Nanobody substitutions against the chemotaxis protein CheW

The target was the purine-binding chemotaxis protein CheW from a Leptospiraceae bacterium.

Target sequence: MTRSQYLTFHLGSEDYGIEILNVKEIIQYSGVTNVPRTPDYVLGVINLRGNVVPVLDLLNLFGEDHIRQTKRTCIIIVEIEDAGEAMQAGLIVDEVDEVIGLGPDEIEKAPSFGSGTRTRFIKAMGKLGERFIILLDLTRIIAPDELHVFKDEGGGD

Starting nanobody, numbered sequentially along the chain: QVQLVESGGGLVQAGGSLRLSCAASGSILDINTMGWYRQAPGKQRDFLAVIGRSGRTDYADSVKGRFTISRDNAKNTAYLQMNSLKVEDTAVYYCAALDRGGVPSFYWGQGTQVTVSS

Folding the sequences together gives this model.
């Protein structure tokens, strides 16, 4: 059982966490370029030092309304390696909170939460004192299969 | 906005010691958490140690007892004292910090090489 470090953030009415090793940087939200024919949860793209990075609206991905932007709104730039390829995305969130460590005794495997869209993206629940933190599975959020679906929705008939 | 500069890496004999430093600089700093990580060739980046603003620490089991993290809040600097070094400790060592000054920001340093020879 391995202790891991998580970046926590507020999104909607809940607290979420992602593994810190997948976080590249956090930037202030200042707009995106809209890209036609993408799923609703793809808010748009940004130019990050010459690279085009999709920005994902996690609330919309989870089946809720789009995130409401404020002066605290941030984009968390994450990266994973899948099949030897690095994949980057931005996650738009209400506010970044802190970095915490969670060990096995503080993490519960995510039992069935029913059939909601959000549950496929949850890897576990963390408990820190009285707080519950929803630990996300980044691979499921930005996996090649999800990107492949986007390409299949292109201008073809 | 925030820059992290690691120093103190280099070549050391097994059984020796090194002290790494990570200095954070910027206009408006409120460094919440600082930590040290490493990546050996062909491996994923591993967590080593983290220290919060209050001085609370947490360590990976693999380095507990040999490595000590500390910080100097006045200098916005974290240190990693590494004792009883082994060949297996050879890696690029990275600093990371969460800054809550102004817009919250998270940064990785560029890394510093530590090589432990037998």
């Amino acid at each position: 059982m391995t202790r891991s470090q998580y970046l926590t953030f507020h999104l909607g009415s809940e607290d979420y966490g992602i593994e810190i090793l997948n976080v590249k940087e956090i930037i202030q939200y200042s707009g995106v370029t809209n890209v036609p024919r993408t799923p609703d949860y793809v808010l748009g793209v940004i130019n990050l030092r010459g690279n085009v990075v999709p920005v994902l609206d996690l609330l919309n991905l989870f089946g809720e309304d789009h995130i409401r932007q404020t002066k605290r709104t941030c984009i968390i730039i994450v990266e994973i390696e899948d099949a030897g390829e690095a994949m980057q995305a931005g996650l738009i969130v209400d506010e970044v909170d802190e970095v915490i460590g969670l060990g096995p005794d503080e993490i519960e495997k995510a039992p069935s939460f029913g059939s909601g869209t959000r549950t496929r993206f949850i890897k576990a629940m963390g408990k820190l004192g009285e707080r519950f933190i929803i630990l996300l599975d980044l691979t499921r959020i930005i996996a090649p299969d999800e990107l492949h679906v986007f390409k299949d929705e292109g201008g073809g008939d | 906005q925030v820059q992290l500069v690691e120093s103190g890496g280099g070549l050391v004999q097994a059984g020796g010691s090194l002290r790494l430093s990570c200095a954070a600089s910027g206009s408006i700093l409120d460094i919440n958490t600082m930590g040290w990580y490493r990546q050996a060739p062909g491996k994923q980046r591993d967590f080593l140690a983290v220290i919060g603003r209050s001085g609370r620490t947490d360590y990976a089991d693999s380095v507990k007892g040999r490595f000590t993290i500390s910080r100097d809040n006045a200098k916005n600097t974290a240190y990693l004292q590494m004792n009883s070094l082994k060949v297996e400790d050879t890696a690029v060592y990275y600093c990371a910090a969460l800054d809550r000054g102004g817009v919250p920001s998270f940064y990785w340093g560029q890394g510093t090489q530590v090589t432990v020879s037998s």

All structures and effects on binding described here came from computational prediction, and none was measured in a laboratory.

1. By the model's reckoning, the S105G variant was a stronger binder than the starting design. Position 105, in the binder's CDR3, only grazed target Ile26 as either serine or glycine, and the differences lay elsewhere. Binder Asn32 and Thr33 gained hydrogen bonds to the backbone of target Asp97 and Val99, respectively, and binder Arg56 settled against target Leu128. Binder Tyr37, Arg45 and Leu98 lost their respective contacts with target Ile20, Leu21 and Val99. Glycine's backbone freedom may have let the nanobody seat differently. This variant became the working design.

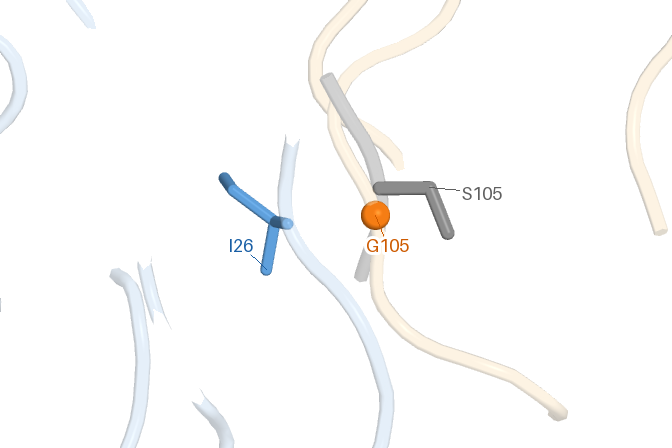
S105G beside target Ile26, with the old side chain in gray, the new one in orange and the target in blue. Throughout, dashed lines are the polar contacts of just the one model drawn; some don't hold up in repeat predictions, and the text doesn't count them.

2. The predicted verdict on D58N/P104L was a large setback. In the working design, CDR2 Asp58 formed a salt bridge with target Arg3, hydrogen-bonded to target Gln5 and lay against target Gly101, while CDR3 Pro104 rested on target Cys74. The variant could not be placed reliably on the target. Asparagine keeps the size of aspartate without its charge, so losing the salt bridge was a plausible cause, although the pair did not separate the effects of the two substitutions. Neither was kept.

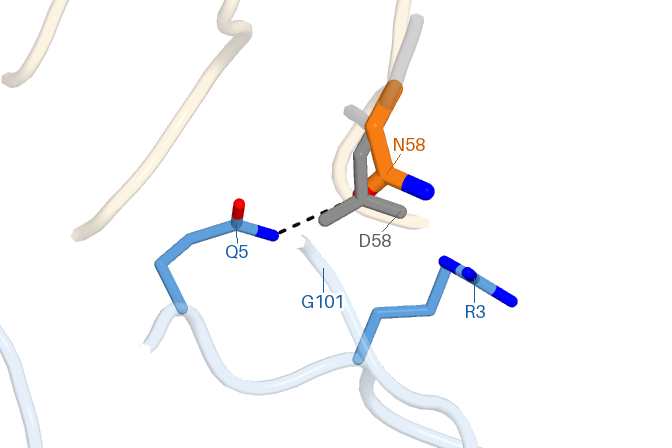
D58N with target Arg3, Gln5 and Gly101.

3. Predicted binding after N32H was worse than that of the working design. Asn32, in CDR1, had hydrogen-bonded to the backbone of target Asp97, which histidine scarcely reached, and binder Arg56 lost its contact with target Leu128. The bulkier ring may have fitted poorly beside this target strand. Asn32 stayed.

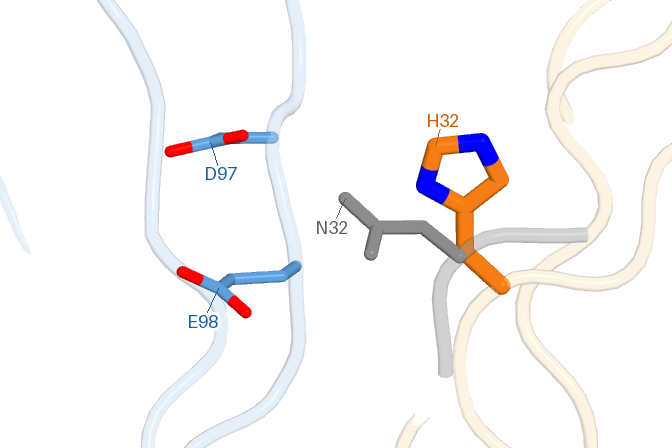
N32H with target Asp97 and Glu98.

4. On a quick reading of the prediction, R100L seemed binding-neutral. CDR3 Arg100 had formed salt bridges with target Glu95 and Asp97 and a hydrogen bond to the backbone of target Val96, whereas leucine only brushed Asp97. The hydrogen bonds from binder Asn32 and Thr33 to the target backbone also went, as did the contact of binder Arg56 with target Leu128. In return, binder Tyr37 and Leu98 regained their packing against target Ile20 and Val99. The contacts did not readily explain why so much polar bonding could be lost at no apparent cost. The working design kept Arg100.

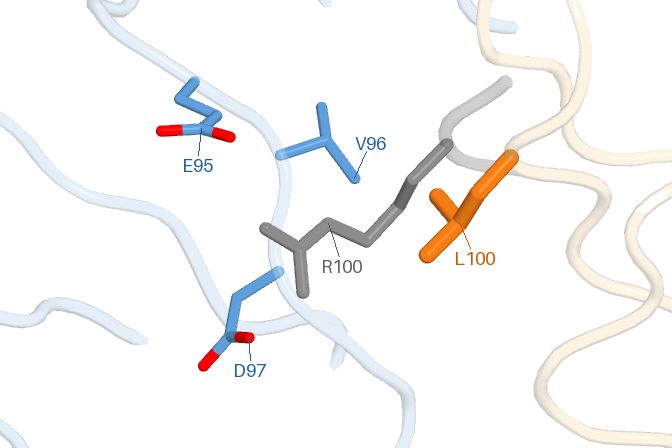
R100L with target Glu95, Val96 and Asp97.

5. For the Y59F variant, computed binding to the target came out level with the working design. This CDR2 residue made only glancing contact with target Arg3, with or without its hydroxyl group, which suggested a peripheral role. Binder Tyr37 picked up target Ile20, and binder Asn32 again lost its hydrogen bond without a net penalty. The substitution was not carried forward.

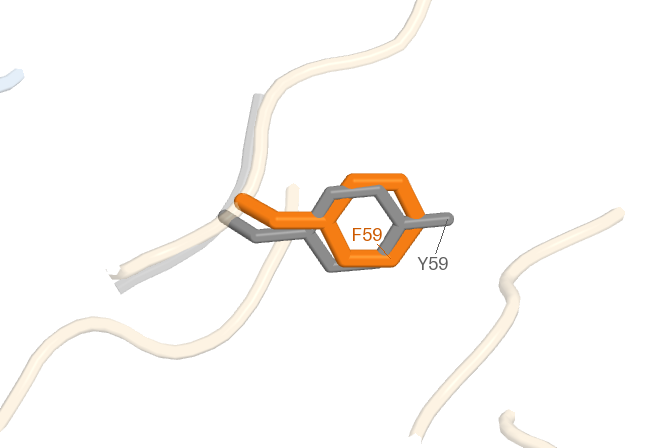
Y59F, with no target residue near enough to be drawn.

6. F106P appeared highly detrimental to predicted binding. CDR3 Phe106 had covered target Ile20 and Ile26, a hydrophobic patch formed by a helix and a strand, and with proline there the model found no dependable binding arrangement. Proline has much less reach and also constrains the backbone, so lost packing, a distorted loop or both could have been responsible. Phe106 was retained.

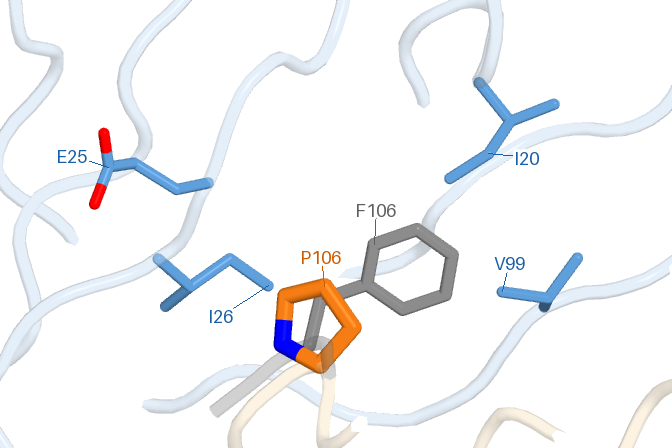
F106P with target Ile20, Glu25, Ile26 and Val99.

7. The model judged the D58V variant a far weaker binder than the working design. Valine could supply neither the salt bridge to target Arg3 nor the side-chain hydrogen bond to target Gln5, and no trustworthy complex emerged. Here a change at binder position 58 was enough by itself to cause a large loss. Together with variant 2, this suggested that the site called for a carboxylate. Asp58 remained.

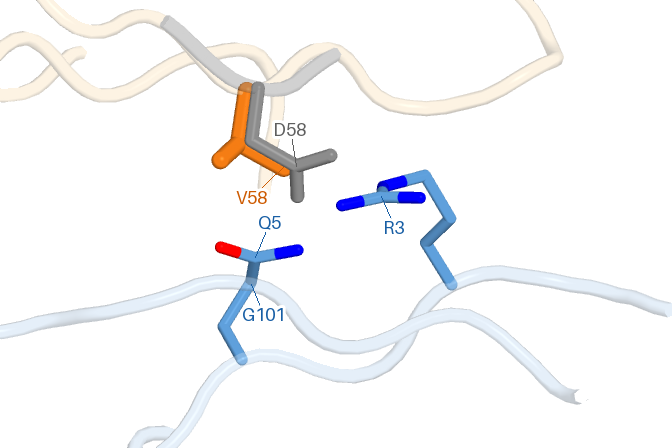
D58V with target Arg3, Gln5 and Gly101.

8. In sum, P104I/F106L was predicted to be a neutral change. Binder Ile104 lay against target Cys74 as proline had, while binder Leu106 held on to target Ile26 but gave up Ile20. Binder Asn32 lost its hydrogen bond, and binder Leu98 parted from target Leu7. An aromatic ring at 106 thus seemed dispensable for matching the working design, at least with a sizeable hydrophobic replacement and isoleucine at 104. The pair was not adopted.

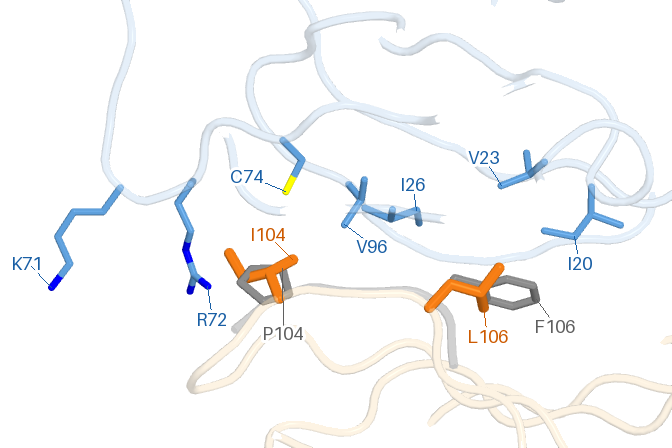
P104I/F106L with target Ile20, Val23, Ile26, Lys71, Arg72, Cys74 and Val96.

9. After T33I, modelled binding was far worse than that of the working design. CDR1 Thr33 had both packed against target Val99 and hydrogen-bonded to its backbone, and the isoleucine variant had no reliable placement. Isoleucine replaces threonine's hydroxyl with a larger, nonpolar ethyl group, so it probably crowded the target strand while offering its backbone no polar partner. The substitution was dropped.

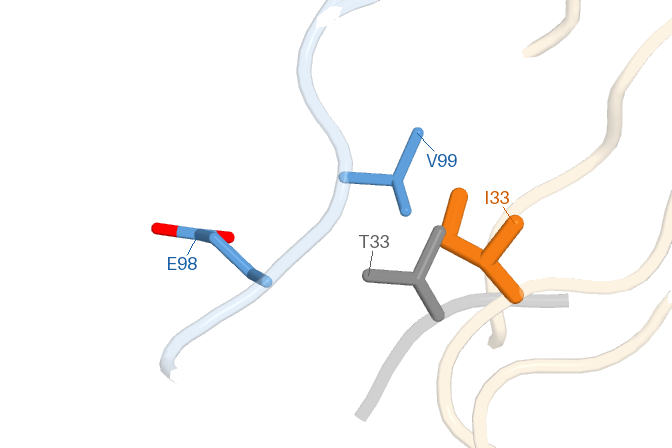
T33I with target Glu98 and Val99.

10. At a glance, N32L/R100L seemed to hurt predicted binding severely. The substitutions removed the polar side chains with which CDR1 and CDR3 had engaged the target from Glu95 to Asp97, and the model could not settle on a complex. Since R100L alone had been neutral, the loss pointed to Leu32 or to the combination. Either leucine was unsuitable at 32, or this acidic stretch could spare one polar partner but not both. The working design was unchanged.

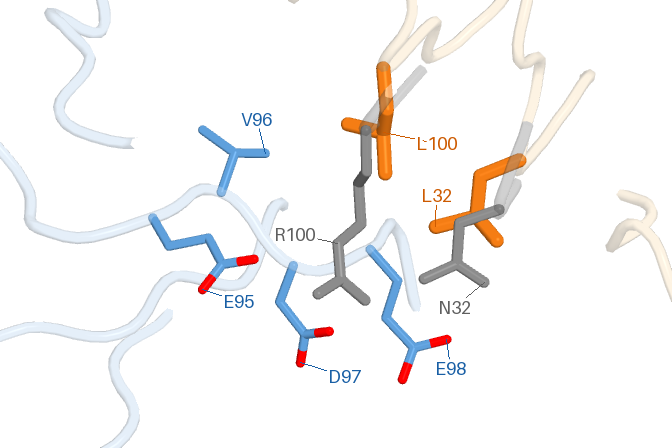
N32L/R100L with target Glu95, Val96, Asp97 and Glu98.

11. When binding to the target was computed for P104S/F106W, the result was a large gain over the working design. Binder Trp106 kept the contacts with target Ile20 and Ile26 and also reached target Val99. Binder Ser104 gave up proline's contact with target Cys74 and only skimmed target Ile26 and Val96. The larger indole ring plausibly covered the hydrophobic patch more fully, though this variant alone could not assign the credit. Both substitutions entered the working design.

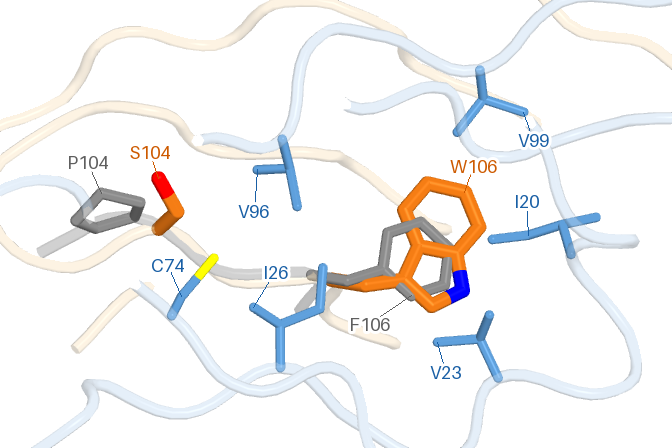
P104S/F106W with target Ile20, Val23, Ile26, Cys74, Val96 and Val99.

12. T33S appeared beneficial to binding in the model. Serine preserved both the packing against target Val99 and the hydrogen bond to its backbone. Binder Val50 and Leu98 now also closed on Val99, and binder Arg100 packed against target Val96, while binder Asn32 lost its packing with target Glu98. Removing a methyl group may have allowed a closer approach to the strand, an interpretation consistent with the large loss for the bulkier isoleucine. Ser33 was carried forward.

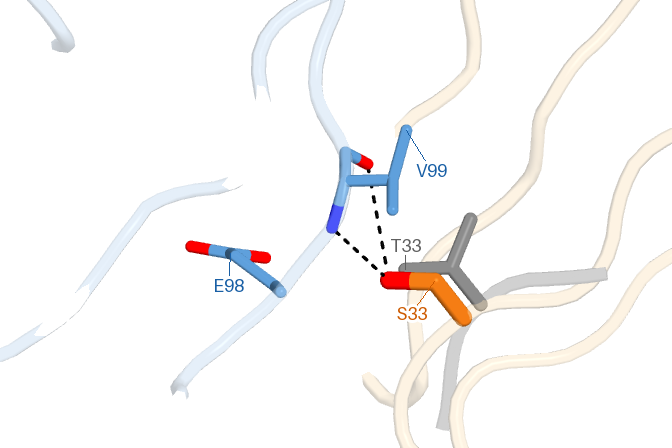
T33S with target Glu98 and Val99.

13. As the model reckoned it, the W106F variant was a much weaker binder than the working design. The restored phenylalanine touched target Ile20, Val23 and Ile26 but no longer reached Val99. Binder Leu98 also lost target Val99 and binder Arg100 its packing against target Val96, although binder Tyr37 gained target Ile20. This reversal isolated position 106 and supported tryptophan as the main source of the gain in variant 11, probably because it spanned from the isoleucines to Val99. Trp106 stayed.

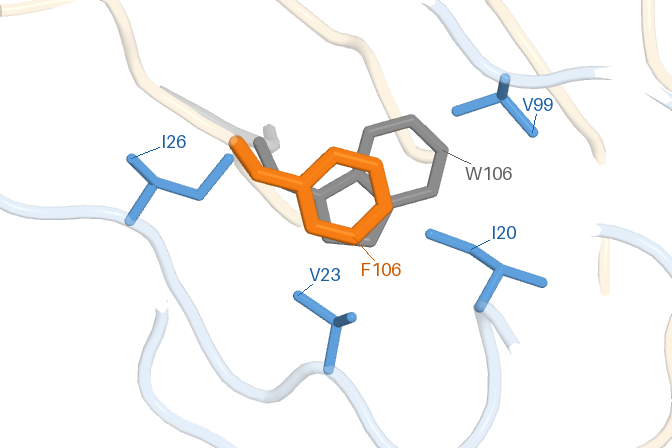
W106F with target Ile20, Val23, Ile26 and Val99.

14. The prediction for S33T/G52K amounted to a setback. CDR2 Gly52 had made no consistent contact, whereas lysine formed a salt bridge with target Glu98 and a hydrogen bond to the backbone of target Val99. Binder Thr33 still lay against Val99 but lacked serine's hydrogen bond. Binder Asn32, Val50 and Arg56 lost their links to target Asp97, Val99 and Leu128, while binder Arg45, Arg100 and Trp106 made new ones to target Leu21, the Asp97 backbone and Val23. Because S33T undid an earlier gain, the effect of lysine itself remained unknown, but its new bonds did not rescue the pair. Neither substitution was kept.

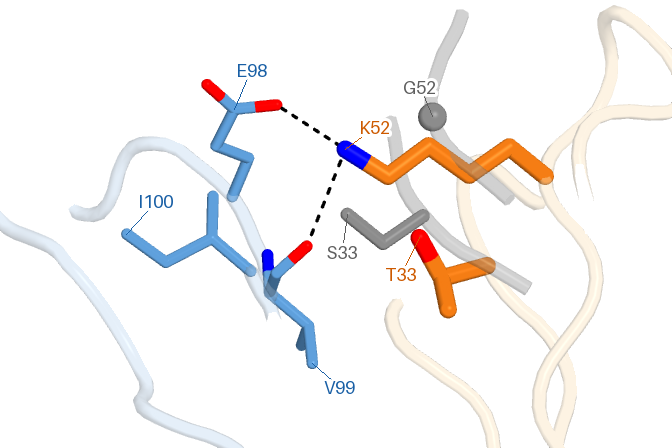
S33T/G52K with target Glu98, Val99 and Ile100.

15. Expected binding after S104P was on par with that of the working design. Proline recovered the contact with target Cys74, where serine had only marginal contact with target Ile26 and Val96. Meanwhile binder Leu98, Val103 and Trp106 lost their respective packing against target Val99, Gln28 and Ile26. The even result suggested that serine had contributed little to the gain in variant 11. Ser104 was left in place.

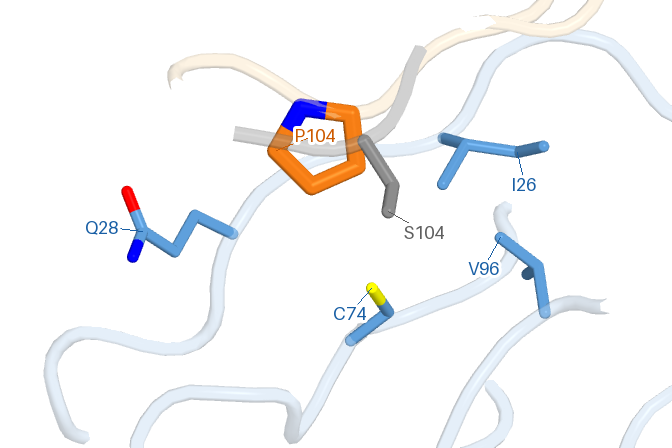
S104P with target Ile26, Gln28, Cys74 and Val96.

The best design overall was variant 12, which carried T33S/P104S/S105G/F106W. It was predicted to bind far better than the starting nanobody, with a confidently modelled interface.

Final sequence: QVQLVESGGGLVQAGGSLRLSCAASGSILDINSMGWYRQAPGKQRDFLAVIGRSGRTDYADSVKGRFTISRDNAKNTAYLQMNSLKVEDTAVYYCAALDRGGVSGWYWGQGTQVTVSS

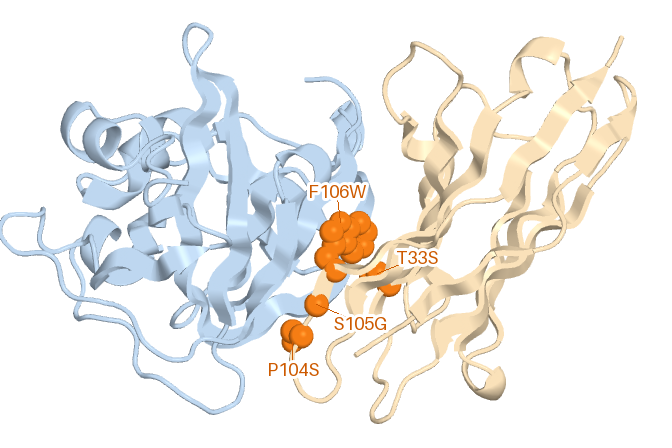
The final complex, with the target in pale blue, the binder in pale orange and the side chains that differ from the start as orange spheres.

Taken together, the predictions favored a binder that fitted closely along the target strand from Glu95 to Gly101 and covered the hydrophobic patch beside it. Tryptophan at binder position 106 served best, spanning target Ile20, Ile26 and Val99. The target backbone was best met by small polar side chains, serine at 33 and asparagine at 32, although the latter's hydrogen bond could be lost without a net penalty. Aspartate was favored at 58, opposite target Arg3 and Gln5, and glycine was preferred to serine at 105. Binder Phe47, Val50, Leu98 and Val103 added packing, and binder Arg56 formed a salt bridge with target Glu106, but none of these was varied.

Binder positions 59 and 104 showed some tolerance, as did Arg100 when changed alone, despite its salt bridges. The predictions argued against bulk at 33, loss of the charge at 58, histidine at 32, leucines at both 32 and 100, and either proline or a return to phenylalanine at 106.